# Nanobody substitutions against a putative ubiquitin from Marseilleviridae

Target sequence: MTKYYGTMQLFVKRFTERKVVTHTIDVDGDATVELLKHMIWQKTGILTSKQKLYCNGRCGFSNDAIIRNAFIKESTIFLS

Starting nanobody (both chains numbered sequentially): QVQLVESGGGLVQSGDSLRLSCTASGRISLLFAIGWYRQAPGKRRELVADIHIDGDTSYADSVKGRFTISRDNTKDTVYLQMNSLKPEDTAVYYCNADDESIFASYWGKGTQVTVSS

In silico complex, binder last:
Amino acid sequence: MTKYYGTMQLFVKRFTERKVVTHTIDVDGDATVELLKHMIWQKTGILTSKQKLYCNGRCGFSNDAIIRNAFIKESTIFLS
Amino acid sequence: QVQLVESGGGLVQSGDSLRLSCTASGRISLLFAIGWYRQAPGKRRELVADIHIDGDTSYADSVKGRFTISRDNTKDTVYLQMNSLKPEDTAVYYCNADDESIFASYWGKGTQVTVSS
């Protein structure tokens, strides 16, 4: 029996030389990090295999990790 | 570990002005970006304005021409001057700062702005 979580708003940010570029992503809390990386690819063109994700110093998120377990709503994820 | 404290919110009438302040516990001149977001009840949090380490600014279309972001590095404070306020500007306003050196982002607790017609 699957527990239903709502959509989570996340801010995916990239530093450029002069600016932070912010992408707002709405993702199901029961989705995986793999799906999140695909959504980031759709917005940025950066291949999922090249994406390094950081959240307040944490990195190395497994592609199988569940979004609601890895992040909280409105958190910022840095893409490098 | 940067703490951000917002102030300056309140209840005002349509057409009024308010200035919000966000004071940081550390040097804001070292932060890559500092910005203001807002969130109305039942809505998504949205970026309103930001100011970057080089002094460049950007604004959401809905506030362009009415709101101005600025900073005072000597007081470690970022300001949002909000003019010609409308009821649709009613929200909790959050300060957010990004530290690129450690890939960290910090949020304040928010300050309520309520604009009555």
């Amino acid at each position: 029996m699957t527990k239903y979580y709502g959509t989570m708003q996340l801010f995916v940010k990239r530093f450029t030389e002069r600016k932070v570029v912010t992408h707002t992503i709405d993702v199901d809390g029961d989705a995986t990090v793999e799906l999140l990386k695909h959504m980031i690819w759709q917005k940025t063109g950066i291949l999922t295999s090249k994406q390094k994700l950081y959240c307040n110093g944490r990195c190395g998120f497994s592609n199988d990790a569940i979004i609601r377990n890895a992040f909280i709503k409105e958190s910022t994820i840095f893409l490098s | 570990q940067v703490q951000l404290v917002e102030s300056g919110g309140g209840l005002v009438q349509s057409g009024d002005s308010l200035r919000l302040s966000c004071t940081a516990s550390g040097r804001i001149s070292l932060l890559f970006a500092i910005g203001w977001y807002r969130q109305a009840p039942g809505k998504r949090r949205e970026l309103v304005a930001d100011i970057h380490i080089d002094g460049d600014t950007s604004y959401a279309d809905s506030v362009k021409g009415r709101f101005t972001i600025s900073r005072d590095n000597t007081k470690d404070t970022v300001y949002l001057q909000m003019n010609s306020l409308k009821p649709e500007d009613t929200a909790v306003y959050y300060c957010n700062a990004d530290d690129e050196s450690i890939f960290a982002s910090y949020w304040g607790k928010g300050t309520q702005v309520t604009v009555s017609s």

All structures and binding changes here are computed predictions, unconfirmed by measurement.

## Round 1: D50E

Q: What does D50E in CDR2 do to the starting design, the first incumbent?

A: It ranks about level and is not kept. D50 has no steady target contact, and the longer glutamate only grazes target V20.

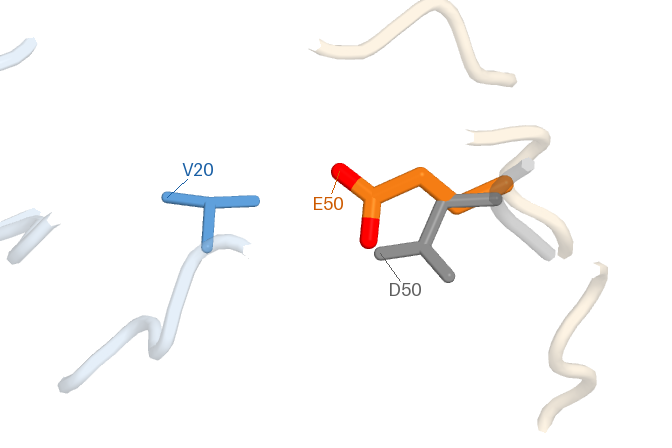
D50E near target V20, with old side chains gray, new ones orange and target residues blue. Dashes in these pictures mark polar contacts in a single prediction; only those that persist from model to model count as bonds in the text.

## Round 2: F103L

Q: How does F103L in CDR3 fare?

A: Predicted binding is essentially unchanged, so F103 stays. Leucine retains the ring's contacts with target F15, Y54 and F78, though not S80, and binder Y37 loses its hydrogen bond to target K13. A sizeable aliphatic group apparently suffices on this aromatic patch.

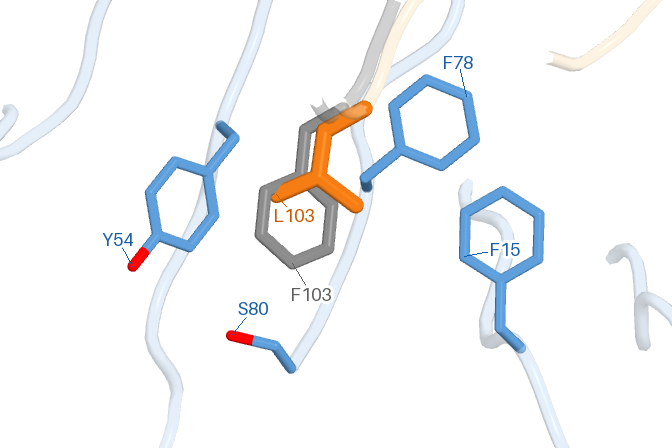
F103L with target F15, Y54, F78 and S80.

## Round 3: D50G

Q: What follows from D50G?

A: It is predicted to diminish binding and is dropped. Neither residue steadily touches the target, although binder R44 loses contact with target Q9. Glycine may loosen the nanobody locally, but the contacts leave the cause unclear.

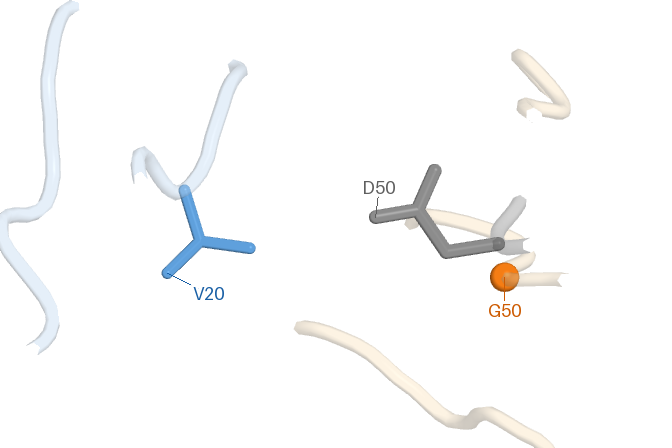
D50G near target V20.

## Round 4: F103T

Q: How does F103T compare with the incumbent?

A: It ranks far lower and is discarded. No reliable binding arrangement emerges. Small, polar threonine probably cannot cover target F15, Y54 and F78 as phenylalanine and leucine do.

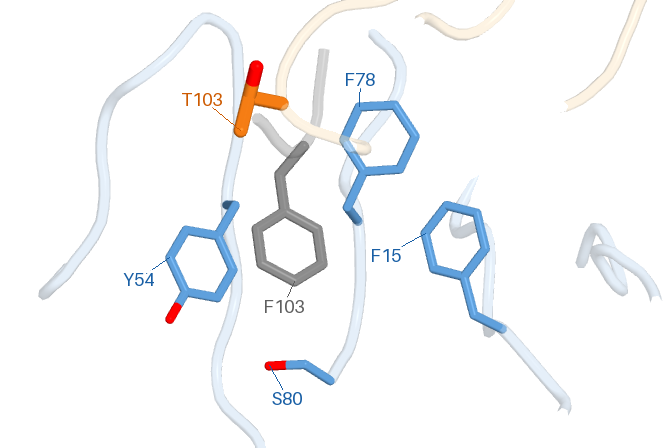
F103T with target F15, Y54, F78 and S80.

## Round 5: S105I

Q: What is the effect of S105I in CDR3?

A: It is predicted to destabilize the complex severely, so S105 stays. Serine hydrogen-bonds to target T76, rests against T76 and F78, and bonds to N56 through its backbone. The variant cannot be placed confidently, perhaps because isoleucine is branched and lacks a polar group for T76.

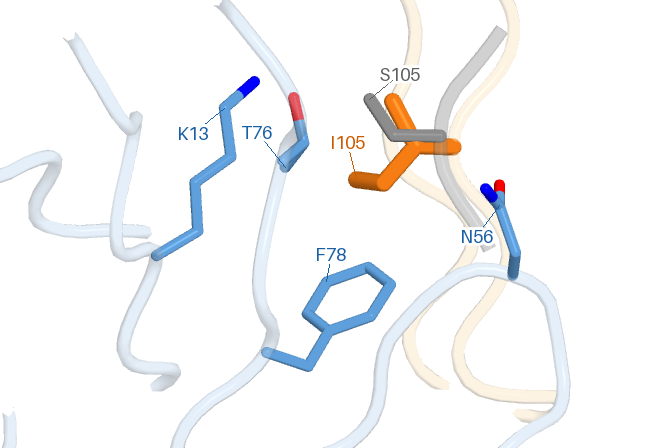
S105I with target K13, N56, T76 and F78.

## Round 6: H52Y

Q: Where does H52Y in CDR2 rank?

A: It ranks higher and becomes the incumbent. Like histidine, tyrosine lies against target K19 and hydrogen-bonds to the V20 backbone, but it also packs against V20. The larger ring plausibly buries more nonpolar surface.

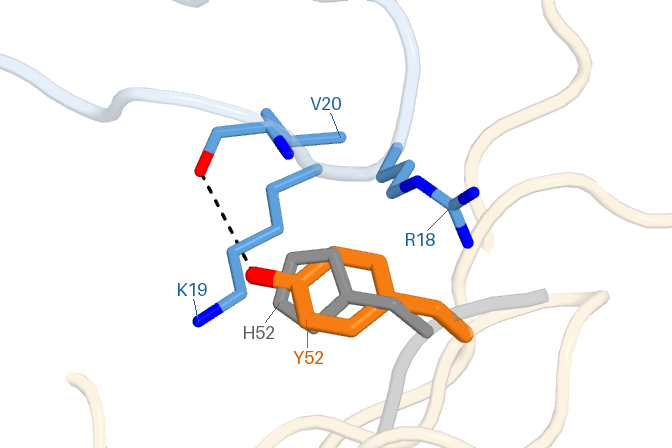
H52Y with target R18, K19 and V20.

## Round 7: N96V+D98Y

Q: What happens with N96V+D98Y in CDR3?

A: The variant is expected to be a much weaker binder and is rejected. Its placement is uncertain. In the incumbent, N96 hydrogen-bonds to target K13, while D98 forms a salt bridge with it and touches F15 and F78. Depriving the lysine of these partners is a likely cost, though neither substitution is tested alone.

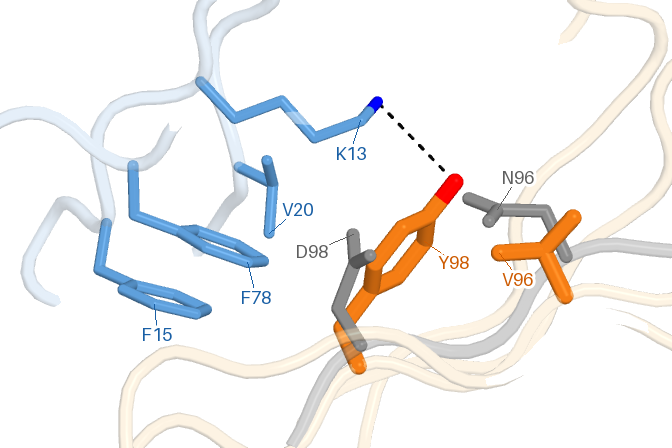
N96V+D98Y with target K13, F15, V20 and F78.

## Round 8: E100R

Q: What does E100R in CDR3 do?

A: It is predicted to boost binding and joins H52Y in the incumbent. Arginine preserves glutamate's contact with target F15 and adds a hydrogen bond to the T16 backbone. Its long chain, tipped with hydrogen-bond donors, seems suited to reaching this loop.

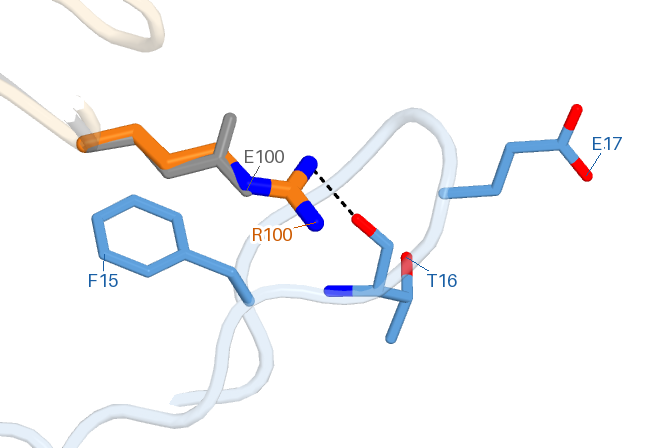
E100R with target F15, T16 and E17.

## Round 9: R100L

Q: How does R100L fare?

A: It ranks far lower, so R100 remains. Leucine touches target F15 and additionally F78, but loses the T16 hydrogen bond. Extra nonpolar contact apparently cannot replace a polar tip here.

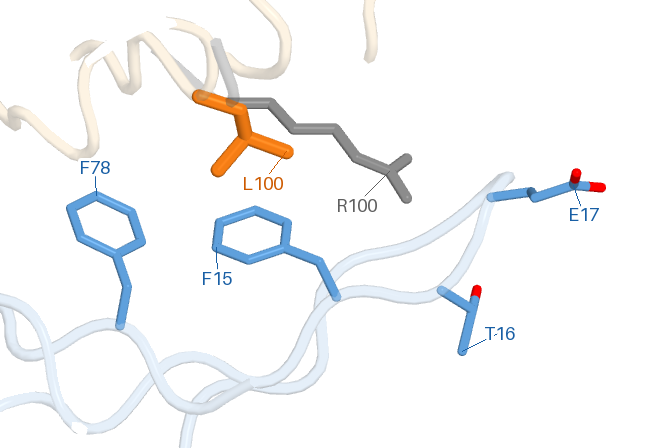
R100L with target F15, T16, E17 and F78.

## Round 10: I102L

Q: What comes of I102L in CDR3?

A: Predicted binding holds steady, and I102 stays. Both isomers merely brush target G57, so their difference in shape probably matters little.

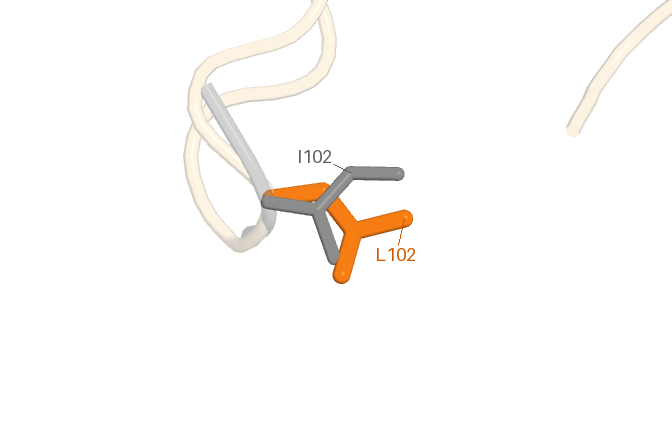
I102L, with no target residue close enough to draw.

## Round 11: F32M

Q: Where does F32M in CDR1 rank?

A: About even with the incumbent, which stands. Methionine retains contact with target F15, R18 and K19 but not V20, and binder Y52 loses its hydrogen bond to the V20 backbone. New contacts may compensate: binder A33 meets target V20, and binder I53 and D54 meet target R18.

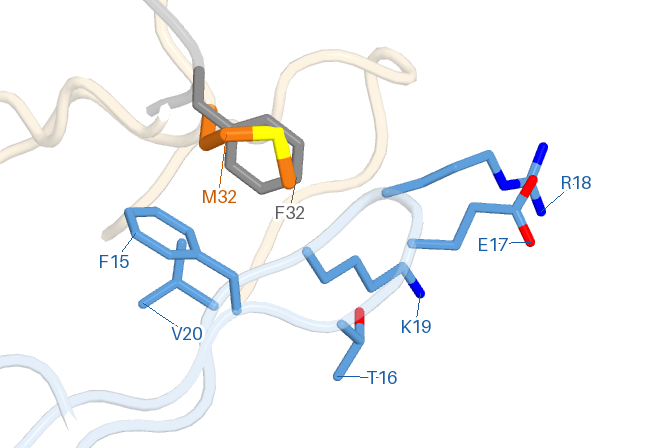
F32M with target F15 through V20.

## Round 12: Y52D

Q: What is the effect of Y52D?

A: It is predicted to diminish binding sharply and is dropped. Aspartate forms a salt bridge with target K19 but surrenders the packing against K19 and V20 and the bond to V20's backbone. Although binder A33 now touches V20, the histidine and tyrosine results suggest that a ring matters more here than charge pairing.

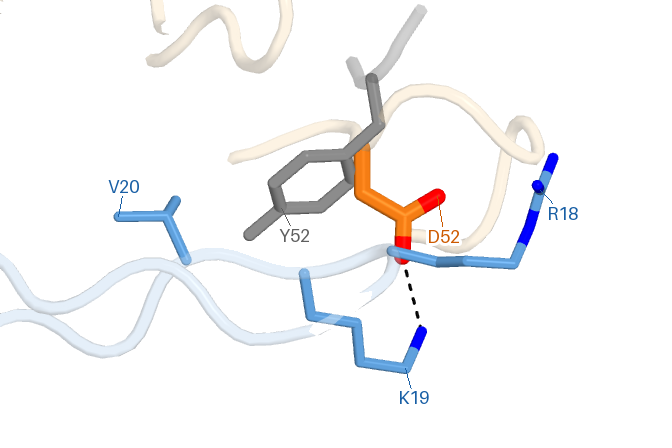
Y52D with target R18, K19 and V20.

## Round 13: F32Y

Q: How does F32Y compare?

A: It is expected to be a weaker binder, so F32 stays. Tyrosine maintains contact with target F15, R18, K19 and V20 and adds hydrogen bonds to the backbone from T16 through K19, while binder Y52 loses its bond to V20. Methionine loses that bond too without ranking lower, so the cost may instead lie in burying a hydroxyl.

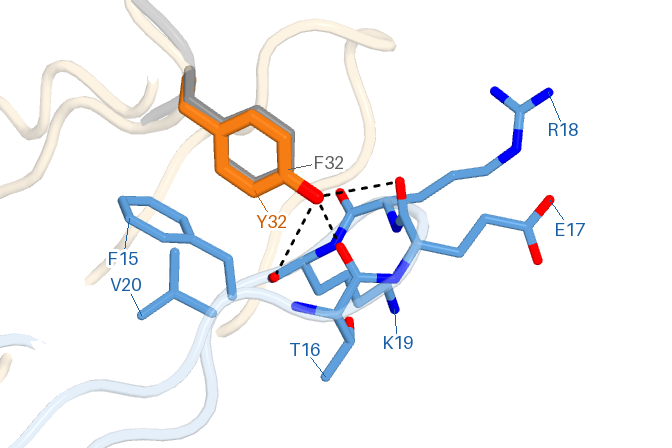
F32Y with target F15 through V20.

## Round 14: D56Q+D98W

Q: What follows from D56Q+D98W, in CDR2 and CDR3?

A: The pair is predicted to destabilize the complex greatly and is rejected. Q56 trades a salt bridge with target K19 for a hydrogen bond to the R18 backbone. W98 lies against target T76 and F78, abandoning F15 and the K13 salt bridge.

The nanobody shifts: its L47 meets target T22, D50 pairs with target K13, and I102 bonds backbone to backbone with target G57. Meanwhile binder F32 leaves target R18 and K19, and Y37 releases K13. Losing D98 is a suspect, as in round 7, but is never isolated.

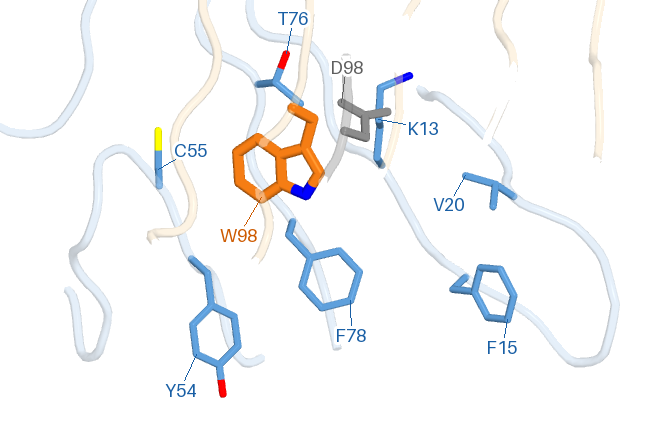
D98W with target K13, F15, V20, Y54, C55, T76 and F78.

## Round 15: F103Y+A104M

Q: What does F103Y+A104M in CDR3 do?

A: It leaves predicted binding about the same and is not adopted. Y103 reproduces phenylalanine's contacts with target F15, Y54, F78 and S80, and its backbone bond to G57. M104 settles against target N56, whereas alanine only skims N56 and F78. Binder Y52 loses its bond to target V20, possibly offsetting any gain.

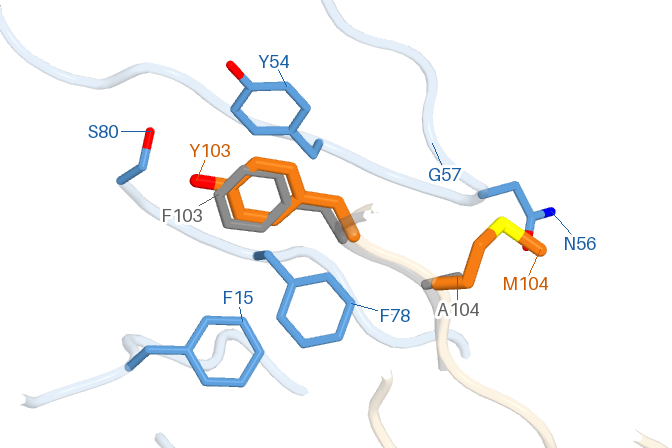
F103Y+A104M with target F15, Y54, N56, G57, F78 and S80.

## Round 16: D56S+S105D

Q: How does D56S+S105D fare?

A: It is predicted to stabilize the complex and becomes the incumbent. S56 gives up the salt bridge with target K19, scarcely touching it. D105 preserves serine's hydrogen bond to target T76 and contacts with T76 and F78, while binder A104 now rests against target N56. These changes do not clearly explain the gain, and neither substitution can be credited alone.

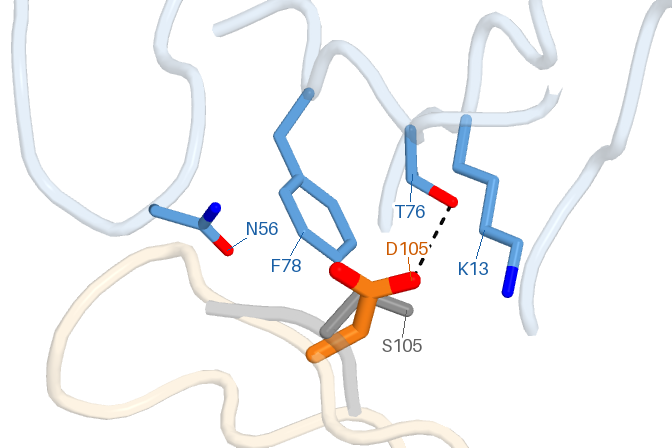
S105D with target K13, N56, T76 and F78.

## The resulting design

The best design carries H52Y+D56S+E100R+S105D and ranks far higher than the start, with a confidently predicted interface.

Final sequence: QVQLVESGGGLVQSGDSLRLSCTASGRISLLFAIGWYRQAPGKRRELVADIYIDGSTSYADSVKGRFTISRDNTKDTVYLQMNSLKPEDTAVYYCNADDRSIFADYWGKGTQVTVSS

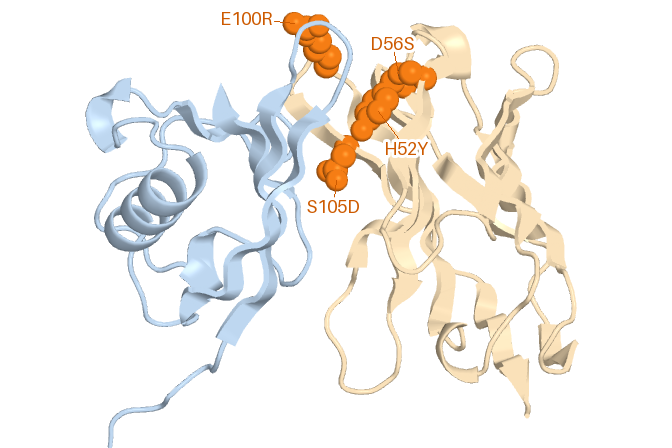
The final complex, target pale blue and binder pale orange, with changed side chains as orange spheres.

## What this target wants

The predictions favor a large hydrophobic side chain at binder 103 over target F15, Y54 and F78, and polar partners for target K13, supplied by Y37, N96 and D98. Along target F15 to V20, they favor phenylalanine or methionine at 32, tyrosine at 52 and arginine at 100. The hydrogen bonds from Y52 and R100 are absent from the final model, so their packing is the steadier feature. Position 105 appears to suit a small hydrogen-bonding residue facing target T76.

The unvaried framework contributes too: Y37, R45 and W107 cover target F11, and R44 forms a salt bridge with target D26.

The predictions disfavor tyrosine at 32, glycine at 50, aspartate at 52, leucine at 100, threonine at 103, isoleucine at 105, and the pairs that replace D98 with an aromatic residue.